Student: The binder covers a surface of beta strands and neighbouring loops on the target, the nickel uptake substrate-specific transmembrane region from Planctomycetaceae.

The target sequence is: MTHQRALTATALILIPLAWAGCSEHGPPLGSVSGTVTWNGEPVPFAYVVFQPVEPKGAYGAAYSDADGRYELLYSRDRRGALVGKHAVTVRTSSVDEIQVEDKKTGLMVTPPLPKGYRPKMEKQFERQVAAGDNAIDLEIKR

The starting minibinder, 66 residues long, is: MRNIKVMIYKDEDGEIVYLIFVNGEPIPNDKLTKEEIKEAIEILKKMKGSKLAKKVIKELEEKLKQ

Folding the sequences together gives this model.
């Protein structure tokens, strides 16, 4: 019998403080990847830094790989950079001599050098990082 | 499992540059963990007779103090 139309505003109090207070992890990041090029050619092992302009915060950084591609690290366990405007610095390096140790023998070895001409340069850009995925190519012209 | 490799080179100005690869990815120096830095130092100590390795060890040891 009696069904209460207990239509009371009971639900309003359960507006779940839980979801408001339980942000899981640090500041919002956007993932950032792209290619570093010099006159249209990929630049291996370029050093890329995305420094937030406002507000201040930790930078994202990466080296480009052998194909000139990079993916920013914010920290060792989080990729990307803070959402917002960044001052971007790319540094390239020429390579005259490489030495590494062969883990097996302990002897010095000379690995194959990456291909591609890259003078020692530093170039600056200004870029925005949005939430989500950001494909940002960085081209250095003469 | 973590595989660490260290690459040292001179650039065209004679300055020493090093890259530390963790599982094949070159990791920016300020993003390395202290454990990764310590492992890199141990690898470099095995590069006997290398003045380049000794200079890089000194730089890495300074980073451990920070």
């Amino acid at each position: 019998m009696t069904h209460q139309r207990a239509l009371t505003a009971t639900a309003l109090i359960l507006i779940p403080l839980a979801w408001a207070g339980c942000s899981e992890h640090g500041p919002p990041l956007g993932s950032v990847s792209g290619t570093v090029t010099w006159n249209g050619e990929p630049v291996p092992f370029a050093y890329v830094v995305f420094q937030p302009v406002e507000p201040k915060g930790a930078y994202g950084a990466a080296y480009s790989d052998a194909d000139g591609r990079y993916e920013l690290l914010y920290s060792r366990d989080r990729r990307g950079a803070l959402v917002g405007k960044h001052a971007v610095t790319v540094r390239t390096s020429s390579v005259d001599e490489i030495q590494v140790e062969d883990k097996k023998t302990g002897l010095m070895v000379t690995p194959p050098l990456p291909k591609g001409y890259r003078p020692k340069m530093e170039k600056q850009f200004e870029r925005q990082v949005a939430a989500g995925d950001n494909a940002i190519d960085l081209e250095i012209k003469r | 499992m973590r595989n660490i490799k260290v690459m040292i080179y001179k650039d065209e100005d004679g300055e020493i540059v090093y890259l530390i690869f963790v599982n094949g990815e070159p990791i920016p120096n300020d993003k390395l963990t202290k454990e990764e830095i310590k492992e890199a130092i141990e690898i470099l100590k095995k590069m006997k007779g290398s003045k380049l390795a000794k200079k890089v060890i000194k730089e890495l040891e300074e980073k451990l103090k920070q």

How do they meet?

Tutor: The binder's first strand pairs with the target's strand at Asp96 to Gln99. One binder loop lies across target Tyr59, Leu73 and Arg76, and another reaches target Met108. All structures and binding outcomes here are computed estimates, with no experiment behind them.

Student: The first trial is N3I/I27F/P28N/M47Y. Binder Asn3 has no lasting contact, Ile27 rests on target Leu73 and Arg76, Pro28 on target Tyr47 and Ala61 to Tyr63, and Met47 on target Val100, Glu101 and Met108. Does this make the binder less effective?

Tutor: Yes, far less effective, by prediction. No reliable bound arrangement emerges. Losing the rigid proline may loosen the loop, but no single substitution can be blamed.

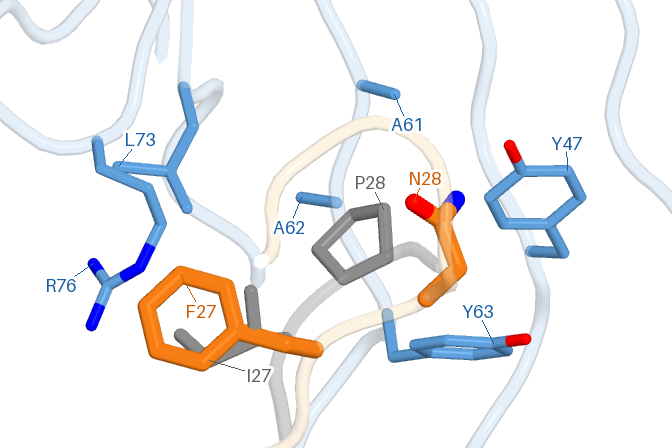
P28N and I27F, overlaid on the earlier pose near target Tyr47, Tyr63 and Leu73, with old side chains gray, new ones orange and target residues blue. Throughout, dashed lines are the polar contacts of just the one model drawn; the discussion ignores those that don't recur across predictions.

Student: Binder Glu12 hydrogen-bonds to target Ser94 and Lys120, Pro26 touches target Tyr63, and Ile27 meets target Leu73 and Arg76. Should I expect E12Y/P26D/I27D to boost binding?

Tutor: No, expect a steep decline. The binder's placement becomes uncertain, perhaps because aspartates are costly to bury where nonpolar side chains sat. The starting design stays.

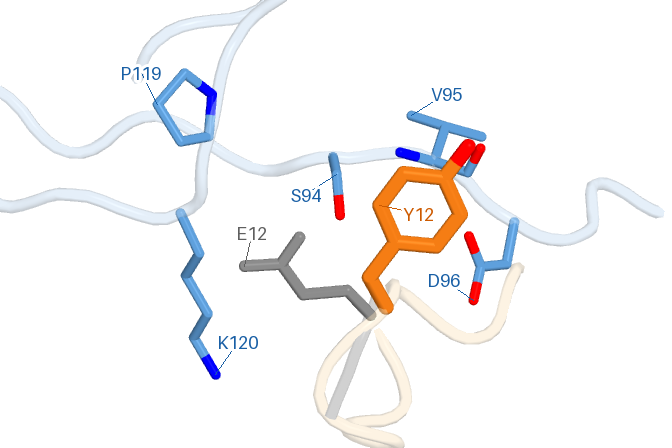
E12Y, overlaid on the earlier pose near target Ser94 and Lys120.

Student: Binder Asp30 touches and hydrogen-bonds to target Tyr59. Tell me what D30E does to affinity.

Tutor: It raises predicted affinity and is carried forward. Binder Glu30 hydrogen-bonds to target Tyr47 as well as Tyr59, probably because the extra methylene lets its carboxylate reach both.

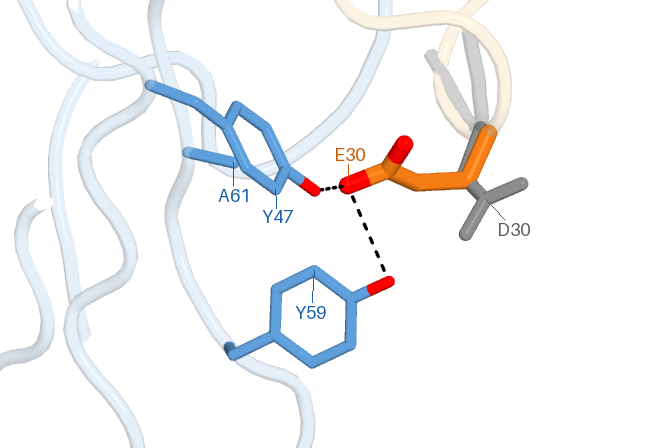
D30E beside target Tyr47, Tyr59 and Ala61.

Student: Binder Ile8 pairs its backbone with target Gln99. What verdict would you give I8V?

Tutor: Unfavourable; modelled binding goes down, so Ile8 stays. Valine preserves the backbone bond, while binder Asp11 stops resting against target Lys120. The contacts offer no clear explanation.

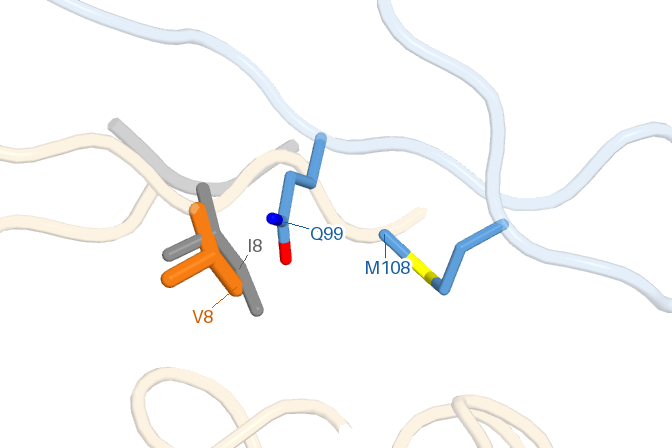
I8V beside target Gln99 and Met108.

Student: On that strand, binder Met7 touches target Phe45, Ile98 and Val100, Tyr9 touches target Val95 and Ile98, and Asp11 forms a salt bridge with target Lys120. Is M7D/Y9K/D11P likely to strengthen binding?

Tutor: No, it is predicted to weaken it severely, leaving no dependable complex. Charges probably suit this hydrophobic patch poorly, and proline can disrupt a strand.

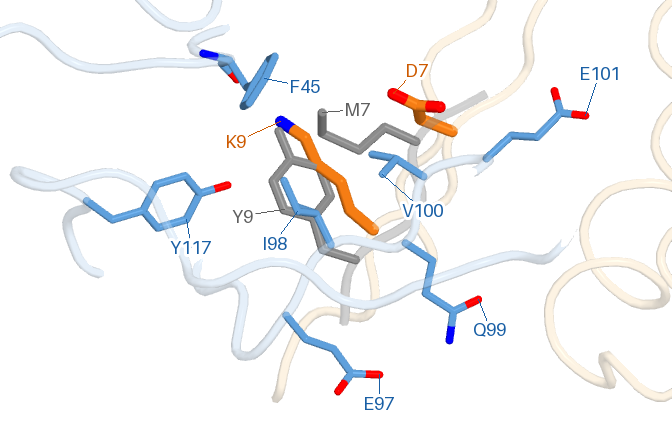
Y9K and M7D near target Phe45, Ile98 and Val100.

Student: Binder Val17, in the second strand, grazes target Ser93. Lys31 hydrogen-bonds to the backbone of target Tyr59 and Tyr74, and Met47 lies against target Glu101 and Met108. Does V17H/K31R/M47F render the binder less effective?

Tutor: No, more effective in the model, making this the best design so far. Binder Arg31 adds a hydrogen bond to target Leu73's backbone, Phe47 rests on target Met108, and His17 remains peripheral. Arginine's broad guanidinium group can bridge several carbonyls, which may help, though its contribution isn't isolated.

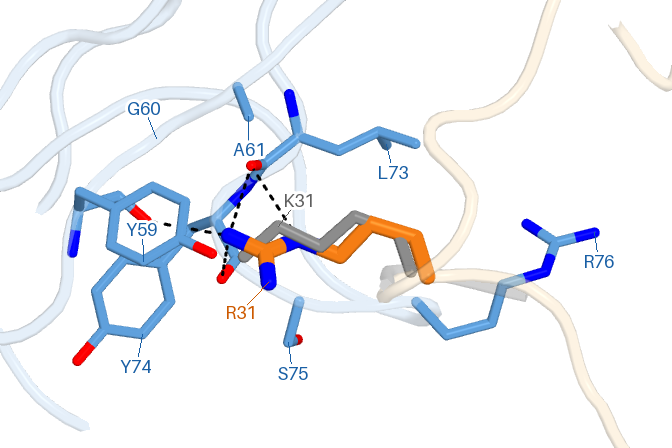
K31R beside target Tyr59, Leu73, Tyr74 and Arg76.

Student: Binder Lys51, in the second helix, has no stable contact with the target. Should I expect K51E to boost binding?

Tutor: No, expect essentially no change. Glutamate finds no partner either, which probably explains why the charge reversal is tolerated. Lys51 is retained.

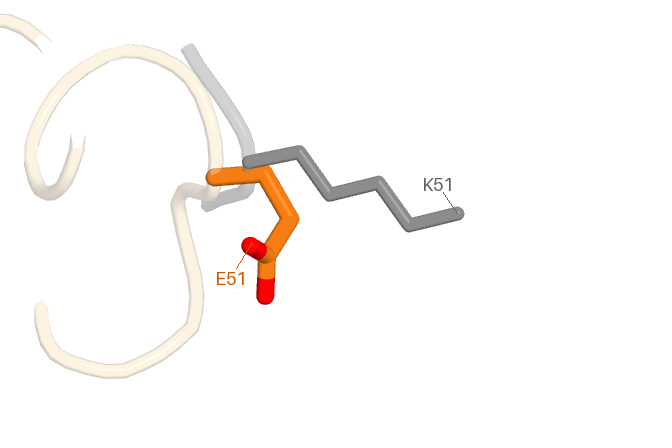
K51E, with no target residue near enough to draw.

Student: Binder Tyr9 sits against target Val95 and Ile98. Tell me what Y9F does to affinity.

Tutor: It leaves predicted affinity about unchanged, so it isn't adopted here. Phenylalanine touches the same residues, suggesting that the hydroxyl contributes little.

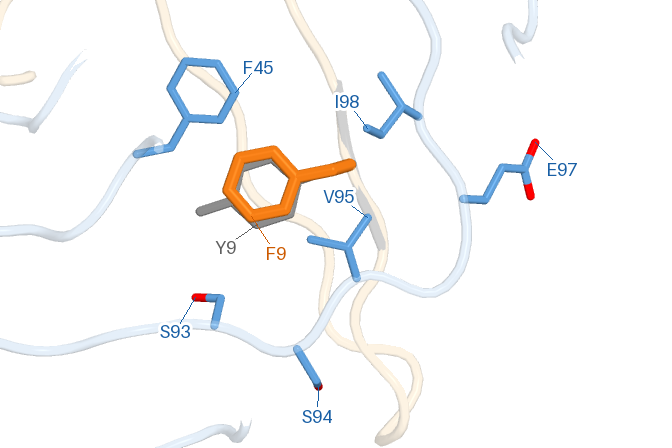
Y9F beside target Phe45, Val95 and Ile98.

Student: Binder Ile8 pairs with target Gln99, Asp11 now only brushes the target, and Arg31 bonds to the target backbone. What is your verdict on I8S/D11N/R31E?

Tutor: Very unfavourable; computed binding falls sharply, and the binder has no well-defined position. Glutamate cannot donate hydrogen bonds to carbonyls as arginine does, although serine may also weaken the strand.

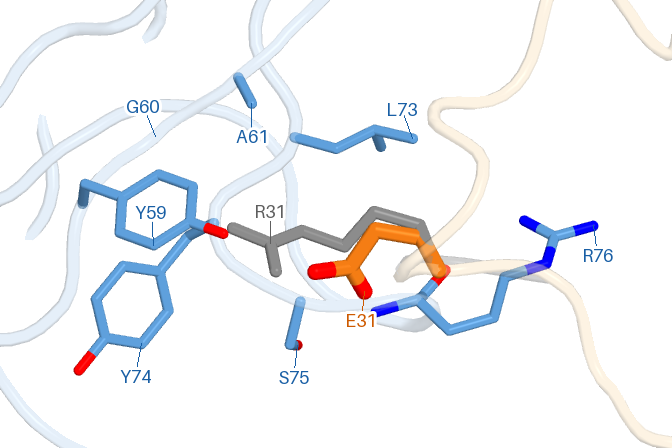
R31E, overlaid on the earlier pose near target Tyr59, Leu73 and Tyr74.

Student: Binder Tyr9 touches target Val95 and Ile98. In the binder's loops, Glu25 pairs with target Arg79 but lies near target Glu71, and Ser50 hydrogen-bonds to target Gln99. Binder Glu59, in the second helix, has no regular partner. Is Y9F/E25K/S50E/E59I likely to strengthen binding?

Tutor: Yes, that is the prediction, and all four are carried forward. Binder Phe9 adds contact with target Phe45, Glu50 leans on target Met108, Lys25 skims target Glu71, and Ile59 stays out of contact. Target Lys120 switches its salt bridge from binder Asp13 to Glu12. Relieving repulsion near target Glu71 may help. Since Y9F alone is neutral, the gain presumably needs at least one of the others.

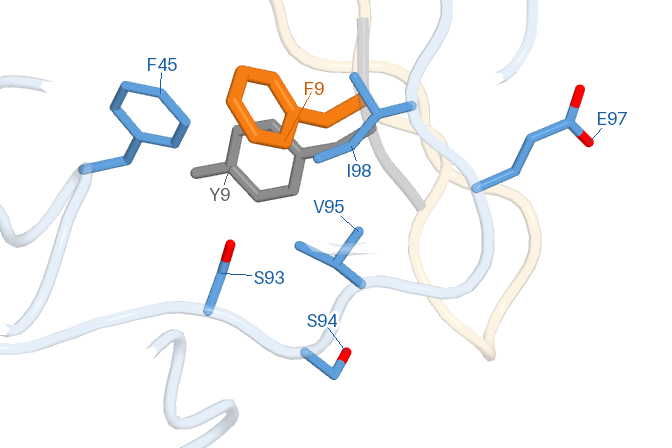
Y9F among target Phe45, Val95 and Ile98.

Student: Binder Lys10 makes backbone hydrogen bonds and salt bridges with target Asp96 and Glu97. Lys25 skims target Glu71, and Glu36, in the first helix, pairs with target Arg76. Does K10V/K25M/E36D make binding less effective?

Tutor: Yes, much less, as modelled. Binder Asp36 keeps its salt bridge and Met25 touches target Leu73 and Arg79, but Val10 retains only the backbone bond to target Asp96. Losing a positive charge beside that acidic pair is a plausible cause, though not an isolated one.

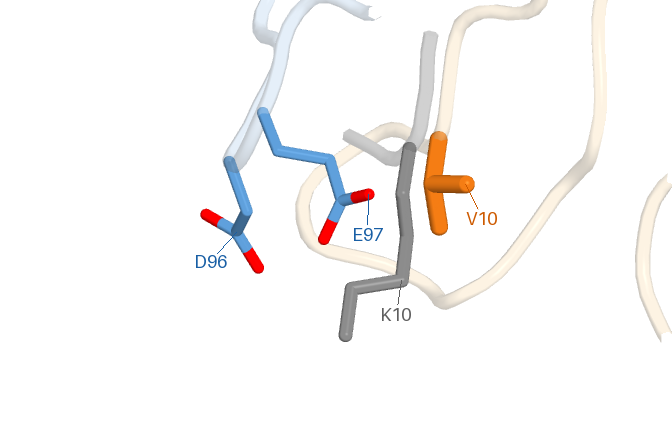
K10V beside target Asp96 and Glu97.

Student: Binder Arg31 bonds to the target backbone, Glu36 pairs with target Arg76, and Glu50 touches target Met108. Should I expect a boost from R31N/E36D/E50T?

Tutor: No, expect a decline. The salt bridge survives and binder Thr50 hydrogen-bonds to target Gln99, but Asn31 loses the bonds to target Tyr59, Leu73 and Tyr74. Asparagine may be too short to reach them.

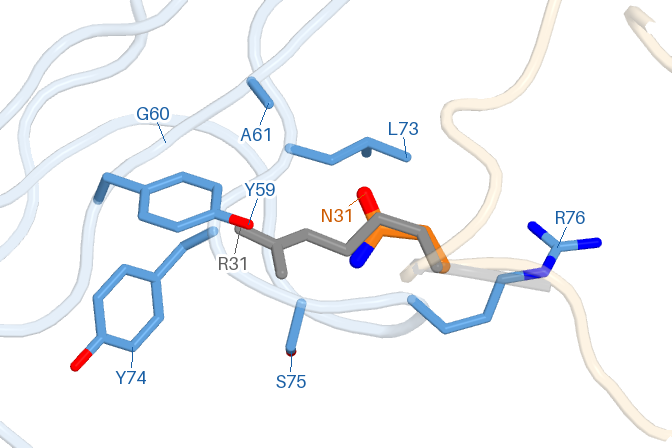
R31N beside target Tyr59, Leu73 and Tyr74.

Student: Binder Ile8 pairs with target Gln99, Phe9 sits among target Phe45, Val95 and Ile98, and Glu30 bonds to target Tyr47 and Tyr59. Tell me what I8D/F9A/E30W does to affinity.

Tutor: It lowers predicted affinity greatly, with no trustworthy placement. Any of these could contribute: aspartate favours strands poorly, alanine cannot fill a ring's space, and tryptophan lacks the carboxylate.

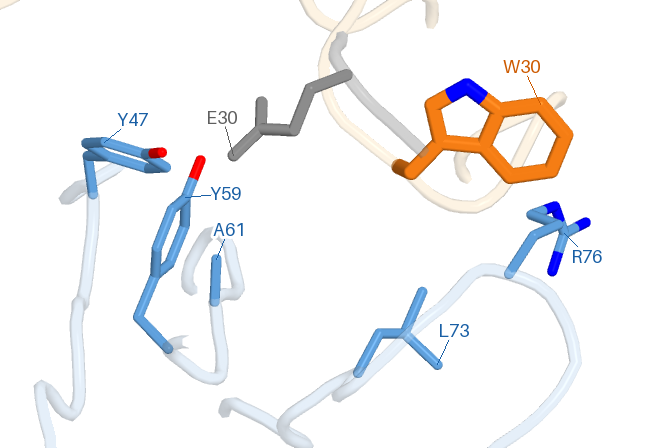
E30W, overlaid on the earlier pose near target Tyr47 and Tyr59.

Student: Binder Met1 has no persistent contact, and Val22 grazes target Arg76. Pro26 rests on target Tyr63 and Asp65, and Phe47 on target Glu101 and Gly106 to Met108. What verdict would you give M1D/V22R/P26R/F47Y?

Tutor: Strongly unfavourable; expected binding drops a long way. The complex is too uncertain to read contacts from. Arginine near target Arg76 might be repelled, or losing proline might unsettle the binder's loop.

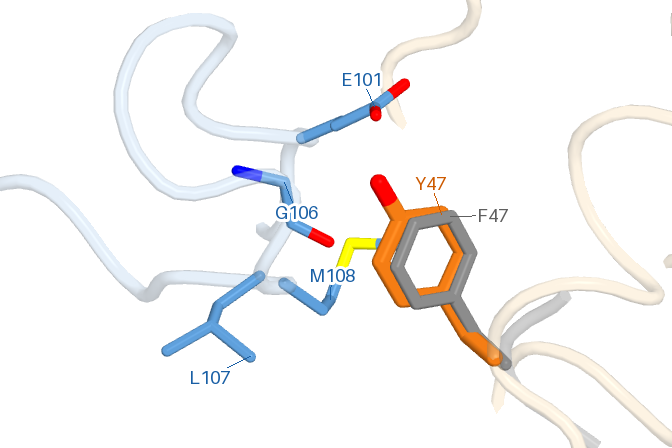
F47Y, overlaid on the earlier pose near target Glu101, Leu107 and Met108.

Student: Binder Glu12, in the loop after the first strand, touches target Ser94 and forms a salt bridge with target Lys120. Is E12R likely to strengthen binding?

Tutor: No, the prediction is much weaker binding. Binder Arg12 gains backbone hydrogen bonding with target Ser94 but loses the salt bridge. As a lone substitution, it gives good reason to infer that a negative charge suits this spot beside the target's lysine.

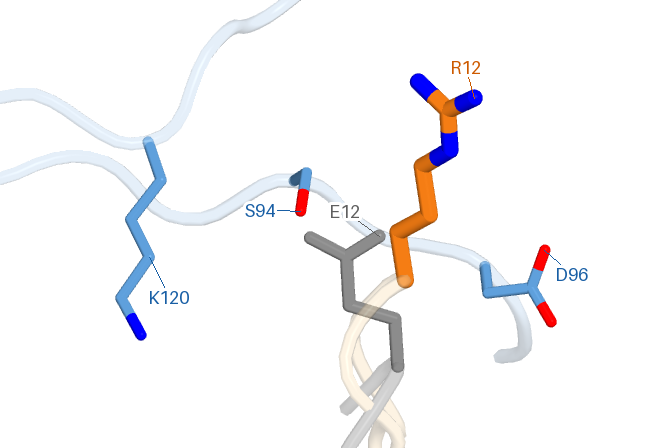
E12R beside target Ser94, Asp96 and Lys120.

Student: Binder Glu12 pairs with target Lys120, Glu30 with target Tyr47 and Tyr59, and Arg31 with the target backbone. Does E12S/E30W/R31M render the binder less effective?

Tutor: Yes, predicted binding is far poorer. Binder Ser12 pairs its backbone with target Ser94, and binder Asp13 takes over the salt bridge. Trp30 lies against the target tyrosines and Met31 against target Leu73, Ser75 and Arg76, both without side-chain hydrogen bonds. Nonpolar contact seems a poor replacement for these polar links.

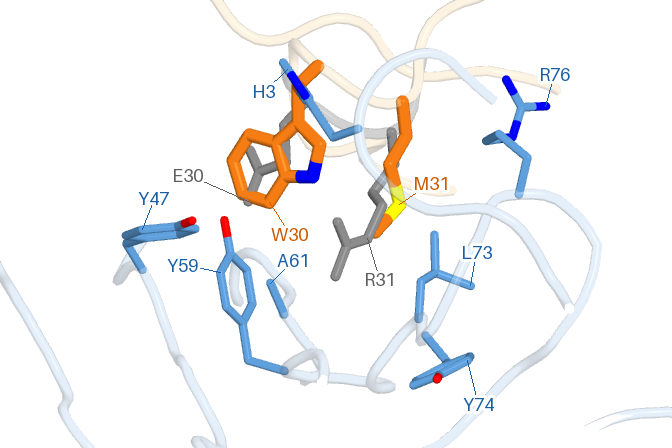
R31M and E30W beside target Tyr47, Tyr59, Leu73 and Arg76.

Student: Binder Phe9 occupies the patch around target Ile98, Pro26 touches target Tyr63 and Asp65, Arg31 bonds to the target backbone, and Phe47 lies by target Met108. Should I expect F9Y/P26R/R31E/F47M to boost binding?

Tutor: No, expect a large decline, with no convincing bound structure. Binder Tyr9 and Met47 are both compatible with the earlier complexes, so suspicion falls on P26R and R31E, without separating them.

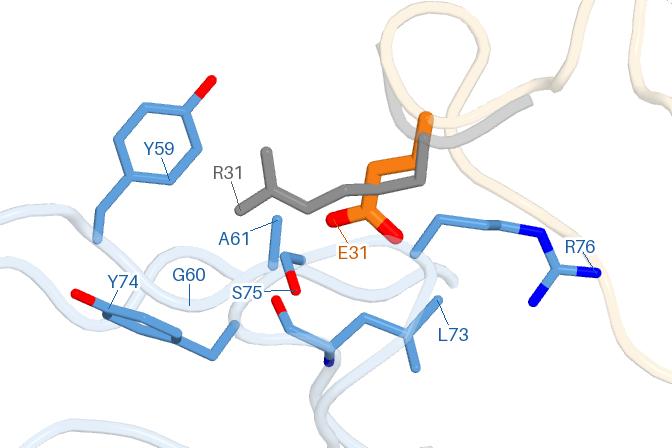
R31E, overlaid on the earlier pose beside target Tyr59, Tyr74 and Arg76.

Student: Which design is best overall?

Tutor: The one combining D30E, V17H/K31R/M47F and Y9F/E25K/S50E/E59I. It is predicted to bind far better than the start, and its interface is modelled with confidence.

Its sequence is: MRNIKVMIFKDEDGEIHYLIFVNGKPIPNERLTKEEIKEAIEILKKFKGEKLAKKVIKILEEKLKQ

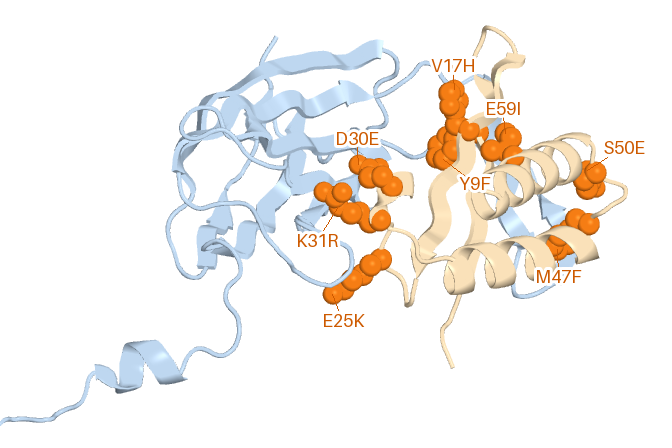
The final complex, with the target pale blue, the binder pale orange and side chains that differ from the start as orange spheres.

Student: What does this target want from a binder?

Tutor: The predictions favour a strand paired with target Asp96 to Gln99, with binder Ile8 rather than valine, and hydrophobic Met7 and Phe9 against the patch around target Phe45 and Ile98. Tyrosine serves about equally at position 9. They also favour complementary charges: binder Lys10 by target Asp96 and Glu97, Glu12 by target Lys120, and Glu36 by target Arg76.

In the binder's loops, they favour long polar side chains, with Glu30 reaching target Tyr47 and Tyr59, and Arg31 reaching the target's backbone carbonyls. Binder Pro26, Ile27, Pro28 and Phe47 supply nonpolar contact.

They argue against reversing the charge at binder positions 12 or 31, putting charges at the hydrophobic positions, and trading hydrogen bonds for bulk. The preferences at positions 8, 12 and 30 rest on single substitutions; most others are inferred from contacts and combined changes, and are less certain.